# Mutating a nanobody against an antibiotic biosynthesis monooxygenase

The target, an antibiotic biosynthesis monooxygenase from Actinomycetota: MIMRVWRGWTRPEDAADYERYMEEMALPAYGNVEGNLAVYMARRDDGDRVEFAMFTVWDSIEAIERFAGPDYERAVFFPEDERFLVDKELTVSHYEIYGSR

The starting nanobody, numbered sequentially along the chain: EVQLVESGGGLVQPGGSLRLSCAASGRLDGLTWVGWYRQAPGKGRELVAGILVANGFTGYADSVKGRFTISRDNAKNTLYLQMNSLRPEDTAVYYCAFMFFEDDEDRLDLYTYWGQGTLVTVSS

In silico complex, binder last:
Amino acid sequence: MIMRVWRGWTRPEDAADYERYMEEMALPAYGNVEGNLAVYMARRDDGDRVEFAMFTVWDSIEAIERFAGPDYERAVFFPEDERFLVDKELTVSHYEIYGSR
Amino acid sequence: EVQLVESGGGLVQPGGSLRLSCAASGRLDGLTWVGWYRQAPGKGRELVAGILVANGFTGYADSVKGRFTISRDNAKNTLYLQMNSLRPEDTAVYYCAFMFFEDDEDRLDLYTYWGQGTLVTVSS
Repeated sequence: MIMRVWRGWTRPEDAADYERYMEEMALPAYGNVEGNLAVYMARRDDGDRVEFAMFTVWDSIEAIERFAGPDYERAVFFPEDERFLVDKELTVSHYEIYGSR
Repeated sequence: EVQLVESGGGLVQPGGSLRLSCAASGRLDGLTWVGWYRQAPGKGRELVAGILVANGFTGYADSVKGRFTISRDNAKNTLYLQMNSLRPEDTAVYYCAFMFFEDDEDRLDLYTYWGQGTLVTVSS
């Protein structure tokens, strides 16, 4: 199993709207992909910004490619991301999951 | 460089239909998202519909769900918007947008290219 991690940052005043946008637009995009096992959308305060993280679990790299394409280390962005994000990761991290509870 | 040309706008009565086209030319390497936006007089630009290129997922604004359909012909590099059951509040300039990853000397960038727009007027 593979965990894919993306991070982005908003201004505090935009955070609530971005949460809703992610739930309405981004979350359904994962639900249509065979081999996506879980999606966790998380946030934390980061000084003058709010950090958002997408932690997603996949059964294989091939499953990730069905979501992100053959250049799967690139982030996937949705239309309103440019309006909300003051900073963002353009490439994403992938971890082999070696344990869970 | 990518050039986008919209067509298919015009004047139509309420309840009518229009089909917008956006023909893309140039290099399309790195294309990640395609979509339609609209801007009504005195308002900001808003998303109408989009397609995630990697897997074909489509998203729609609530105001157009069930009435508009986005589609893409990859062989012709053309994006379409079928607009049915048009209402006066759909009156706007409609823009297509193509979002790309561009790789420039080990620096990855994300850019969006916009068409010039096509006017849709829905009026009695």

Every structure here, and every gain, loss or draw, is a computed estimate rather than a measurement.

## N55D+G59S+D103N+L108I

What happens when CDR2 and CDR3 change together? Computed binding goes down sharply. Originally, the binder's L108 rests against target R74 and L90, while the other mutated residues only graze the target. The mutant cannot be placed reliably, so contacts do not explain the loss. The starting design remains the running best.

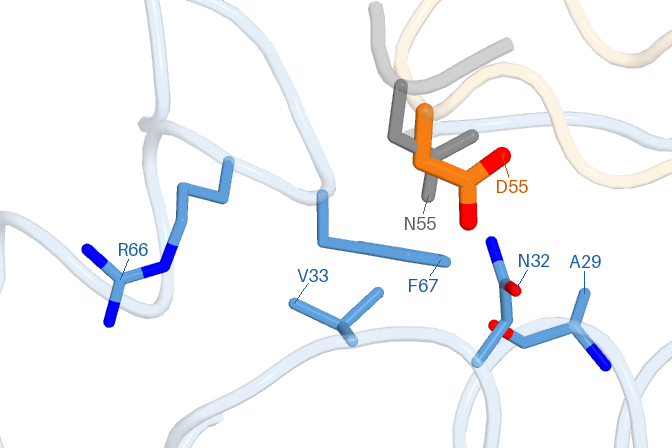
N55D near target V33, R66 and F67, with the old side chain gray, the new one orange and target residues blue. Each close-up shows one of several predicted models, with close polar atoms joined by dashes; the text counts only contacts that most of the models share.

## F57S+D103E+L108A+L110P

How much do bulky side chains matter here? The set is predicted to be tolerated, with no gain to carry forward. Binder S57 and A108 give up most of their predecessors' packing, and E103 meets target R74 but approaches the like-charged D71. Binder P110 keeps target F77 and adds K88, while framework Y37 gains a hydrogen bond to target E80, perhaps offsetting the losses.

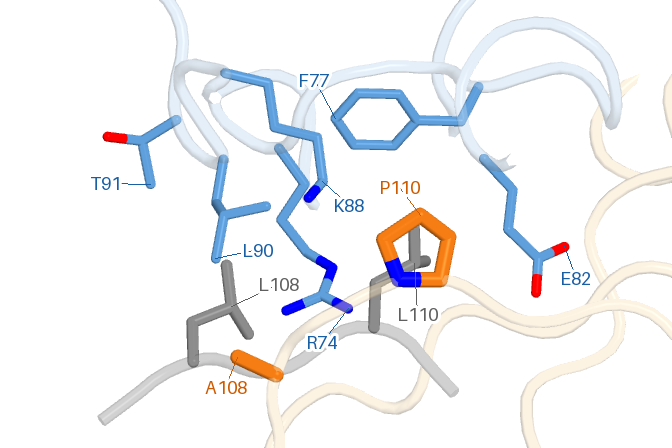
L110P and L108A with target R74, F77, K88 and L90.

## N55Y+G59A

What do larger residues in CDR2 do? Computed binding is essentially unchanged, and the running best stands. Binder Y55 hydrogen-bonds to the backbone of target N32 and V33, and A59 settles against target M25. However, binder A54 loses target A68, so the loop may simply be trading contacts.

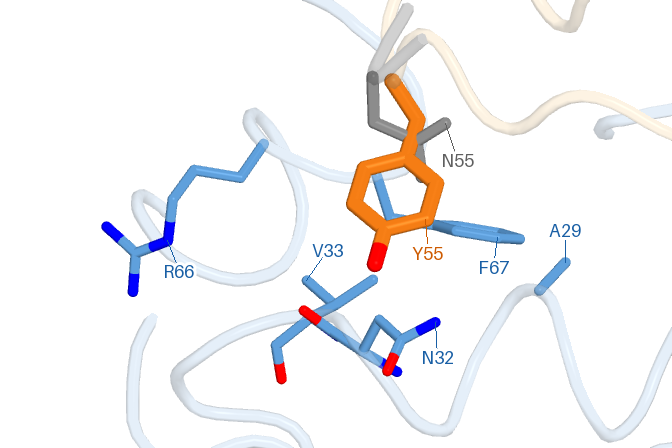
N55Y with target N32, V33 and F67.

## L52I+N55S+F57Y+F101D

How does an acid in CDR3 fare alongside changes in CDR2? The combination is predicted to impair binding and is dropped. Binder D101 forms a salt bridge with target R74, but gives up the phenyl ring's packing against R74, A75, F77 and L90. Binder I52 loses target V76, while S55 gains F67 and Y57 gains N32. Charge pairing may be poor compensation for uncovering a largely nonpolar patch.

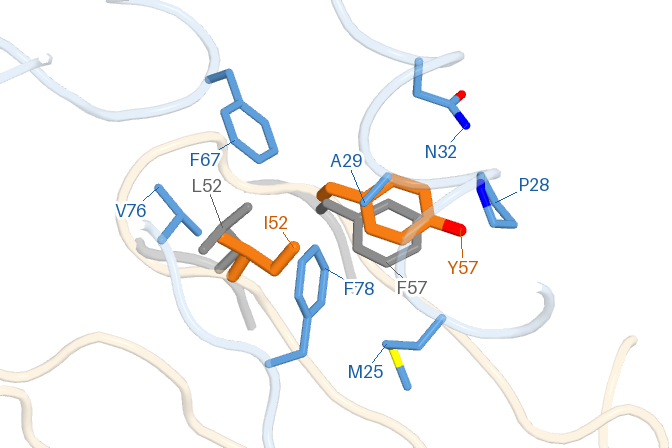
F57Y and L52I with target P28, A29, N32, V76 and F78.

## A54V+F57K+L108F+D109Y

What about added bulk and a lysine? This design is expected to be a much weaker binder and is set aside. It alters binder residues lying against target A68 (A54), P28 and A29 (F57), and R74 and L90 (L108). Crowding or misplaced charge is possible, but no dependable pose emerges to show it.

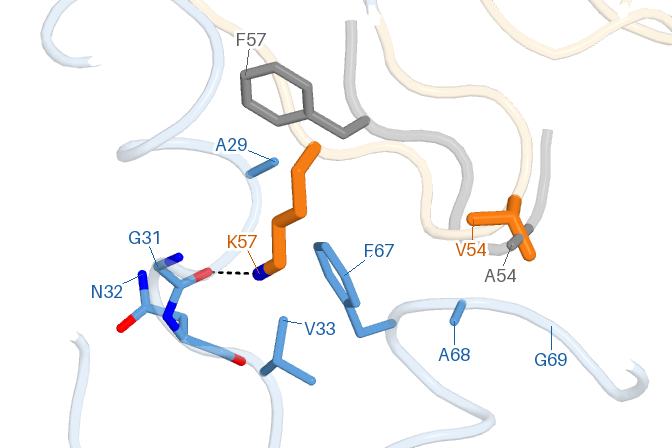
F57K and A54V with target A29, N32 and A68.

## T32N+F101Y

What comes of an amide in CDR1 and a hydroxyl in CDR3? The pair is predicted to stabilize the complex and becomes the running best. Binder T32 had no lasting contact, whereas its replacement leans on target F77 and hydrogen-bonds to that residue's backbone. Binder Y101 keeps ring contacts with target R74, F77 and L90 and bonds to the backbone of A75. Loops often leave backbone groups available, and both mutations appear to exploit this, though their shares cannot be separated.

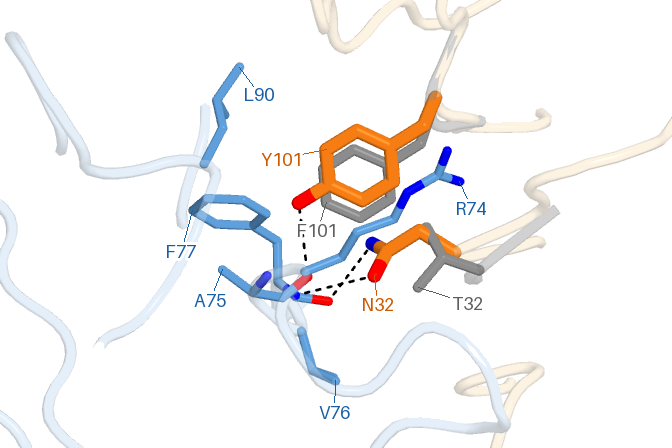
F101Y and T32N with target R74, A75, F77 and L90.

## A54D+F57I+Y101F+T112K

How do new charges combine with more hydrophobic residues? Computed binding goes down, so these mutations are discarded. Binder K112 makes a salt bridge with target E82, and D54 reaches target G69. Against that, I57 loses target P28, F101 cannot hydrogen-bond to target A75, and binder D103 loses its salt bridge with target R74. The losses seem to outweigh the gains.

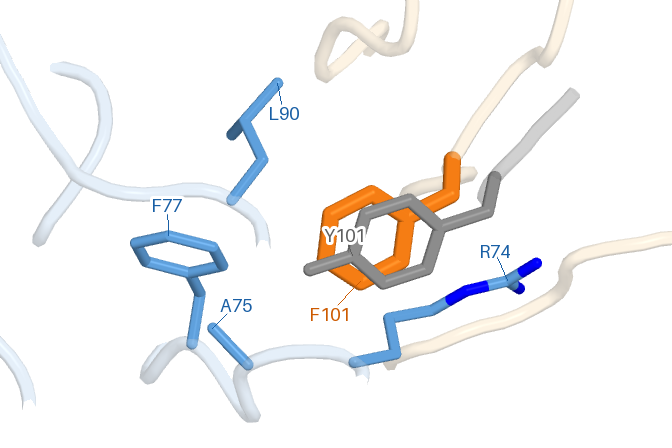
Y101F with target R74, A75, F77 and L90.

## N55S+M99L

What follows from a smaller residue in CDR2 and a leucine in CDR3? The pair is predicted to be advantageous and joins the running best. Binder N55 had been hydrogen-bonding to the backbone of target F67, which S55 merely brushes. Binder L99, like the methionine before it, only skims target F77. The contacts do not account for the improvement.

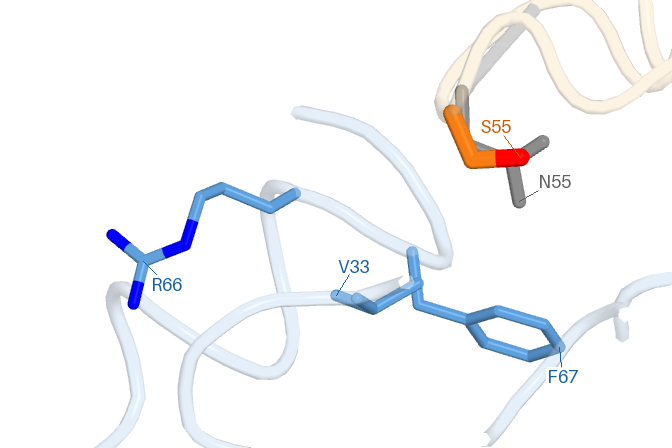
N55S with target V33, R66 and F67.

## Y101R+T112S

Can arginine stand in for tyrosine, with a serine further along CDR3? The design is predicted to be severely damaging and goes no further. Binder R101 still bonds to the backbone of target A75, and S112 bonds to target E82. But binder positions 101 and 110 both lose target L90. Arginine also brings positive charge beside target R74, plausibly a poor exchange for a ring.

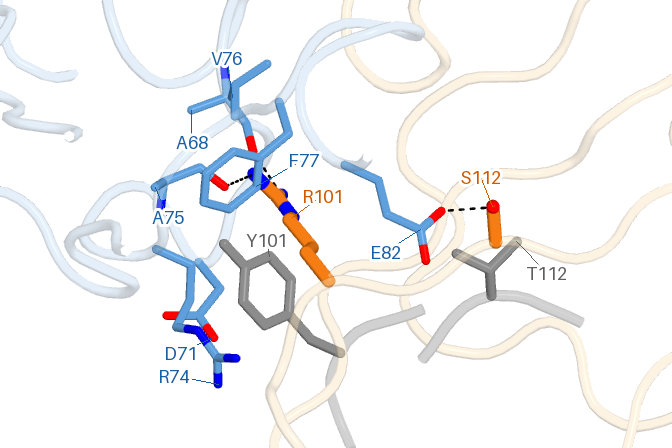
Y101R and T112S with target R74, A75, F77 and E82.

## N32Q+Y111K

What do a longer amide and a lysine bring? They are predicted to destabilize the complex greatly, and neither is kept. Binder N32 hydrogen-bonds to the backbone of target A75 and F77, but Q32 loses those bonds, suggesting that length matters. Binder K111 hardly reaches target E82, and the salt bridge from binder D103 to target R74 disappears.

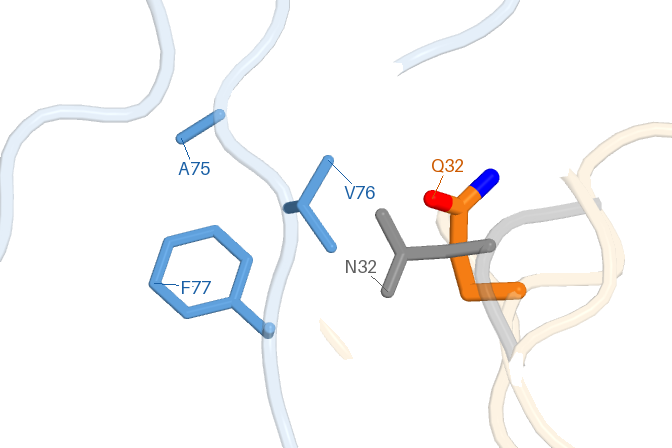
N32Q with target A75, V76 and F77.

## Y101F+D109R

What if CDR3 loses a hydroxyl and reverses a charge? Computed binding holds steady, as does the running best. Binder F101 gives up tyrosine's hydrogen bonds to the backbone of target A75 and L90, yet covers R74, A75, F77 and L90. Binder position 109 stays peripheral with either charge. The ring therefore seems more important than its hydroxyl.

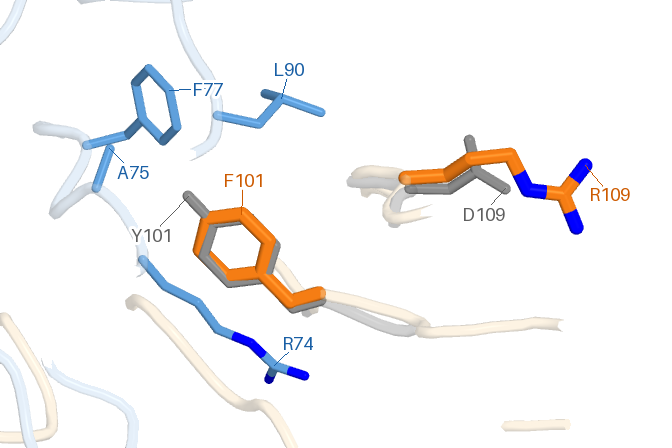
Y101F and D109R with target R74, A75, F77 and L90.

## D29S+F57Y+T58K+T112L

How do mutations across all the CDRs add up? They are predicted to improve binding, giving a new running best. Binder Y57 retains target P28 and A29 and extends to N32 on the same helix. Binder L112 lies against target E82, which threonine was only grazing. Binder positions 29 and 58 make no stable contact before or after. Broader packing may explain the gain, though no mutation is isolated.

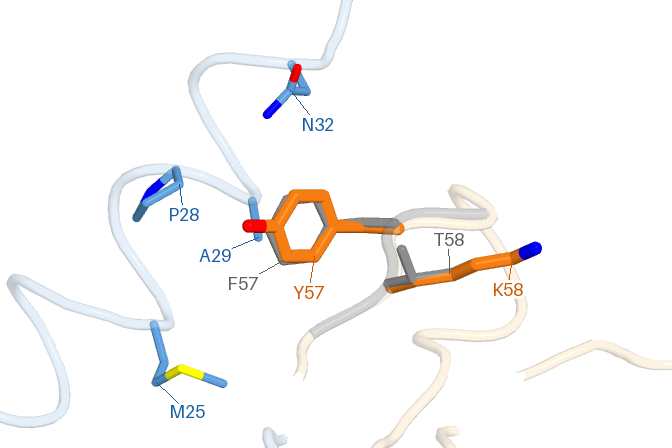
F57Y and T58K with target P28, A29 and N32.

## W33S+D109S

What does serine do in place of a tryptophan and an aspartate? The swap is predicted to be neutral and is not adopted. Binder W33 covers target F77, F78 and P79, whereas S33 hydrogen-bonds to the F77 backbone. Framework Y37 shifts to lie against target P79 and bond to E80, which may compensate. Binder S109 stays at the margin.

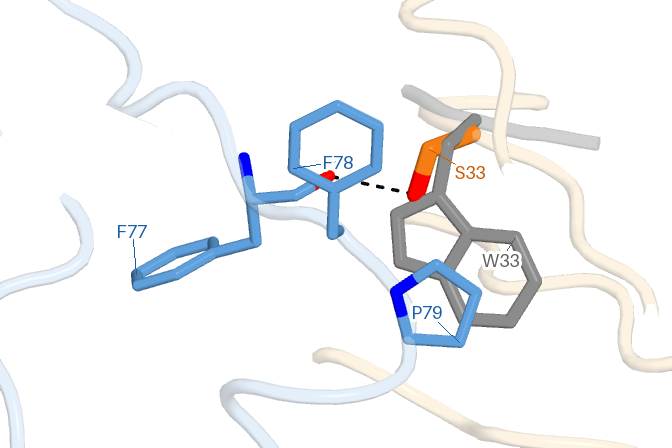
W33S with target F77, F78 and P79.

## W33R+Y101N

Can arginine and asparagine replace these aromatics? Computed binding drops steeply, leaving the running best in place. The mutations remove the binder rings covering target F77 to P79 and target R74 and L90. No trustworthy pose results. Since serine was tolerated at 33, the likelier causes are arginine there, the missing ring at 101, or both.

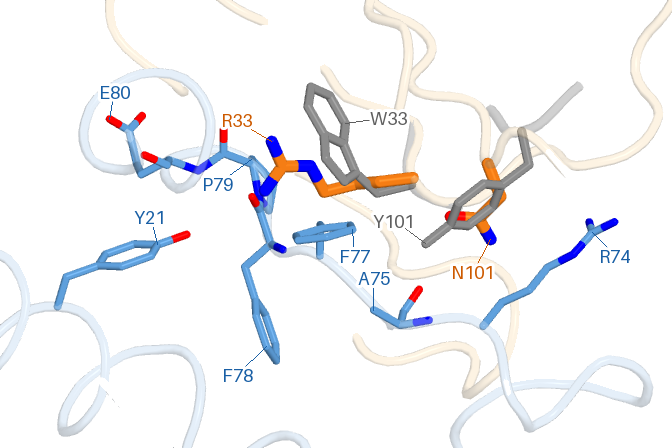
W33R and Y101N, laid onto the earlier design's pose, with target R74, F77, F78 and P79.

## S55N+L112E

What happens when asparagine returns and glutamate enters CDR3? The result is expected to be a weaker binder and is not retained. Binder N55 regains its hydrogen bond to the backbone of target F67, but binder Y57 loses target N32. Binder E112 abandons leucine's contact with target E82, as repulsion between acids would suggest.

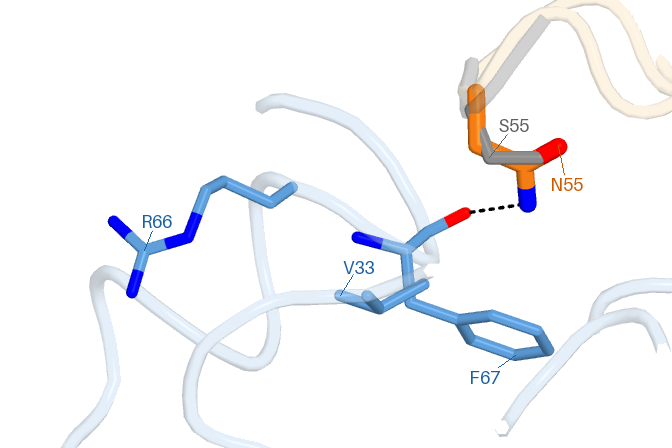
S55N with target V33, R66 and F67.

## S55A+L108G

What does trimming these side chains do? It is predicted to be damaging, so the running best stays. Binder A55 nestles against target F67, but G108 loses target R74, and binder N32 loses its bond to target A75. Alanine at 108 was tolerated in an earlier combination, so glycine's flexibility may matter more than the lost bulk.

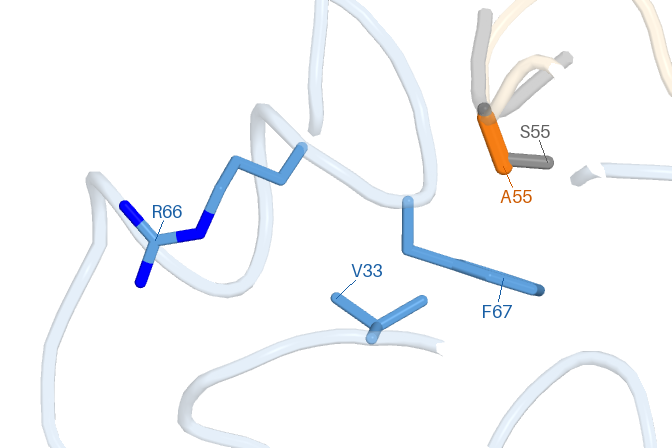
S55A with target V33, R66 and F67.

## The overall best design

The best design carries D29S+T32N+N55S+F57Y+T58K+M99L+F101Y+T112L. It has a confidently modelled interface and is expected to be a much stronger binder than the start.

Its sequence: EVQLVESGGGLVQPGGSLRLSCAASGRLSGLNWVGWYRQAPGKGRELVAGILVASGYKGYADSVKGRFTISRDNAKNTLYLQMNSLRPEDTAVYYCAFLFYEDDEDRLDLYLYWGQGTLVTVSS

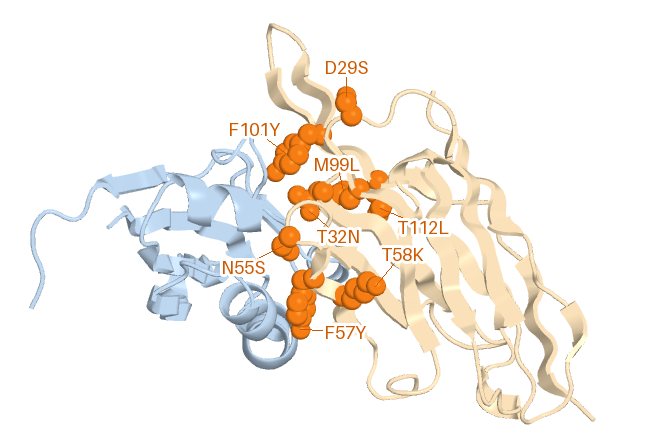
The final complex, with the target pale blue, the binder pale orange and side chains that differ from the start as orange spheres.

## What this target wants

The predictions favor a binder that covers the target's stretch from R74 to P79, together with L90. Binder position 101 does best with an aromatic ring, either tyrosine or phenylalanine, and asparagine at binder 32 suits the backbone of target A75 and F77. Binder L108 and L110 add nonpolar cover, and D103 pairs with target R74. Binder W33, Y37, L47 and L52 surround target F78 and P79, although the tryptophan appears replaceable.

At the edges, the favored binder has tyrosine at 57 against target P28, A29 and N32, alanine at 54 against A68, serine at 55, and leucine at 112 against E82.

The predictions argue against aspartate, arginine or asparagine at binder 101, glutamine at 32, arginine at 33, glycine at 108 and glutamate at 112, with the caveat that each was tried only alongside other mutations. They also suggest that a new salt bridge or hydrogen bond is not enough by itself, since several designs gain one and still lose predicted binding.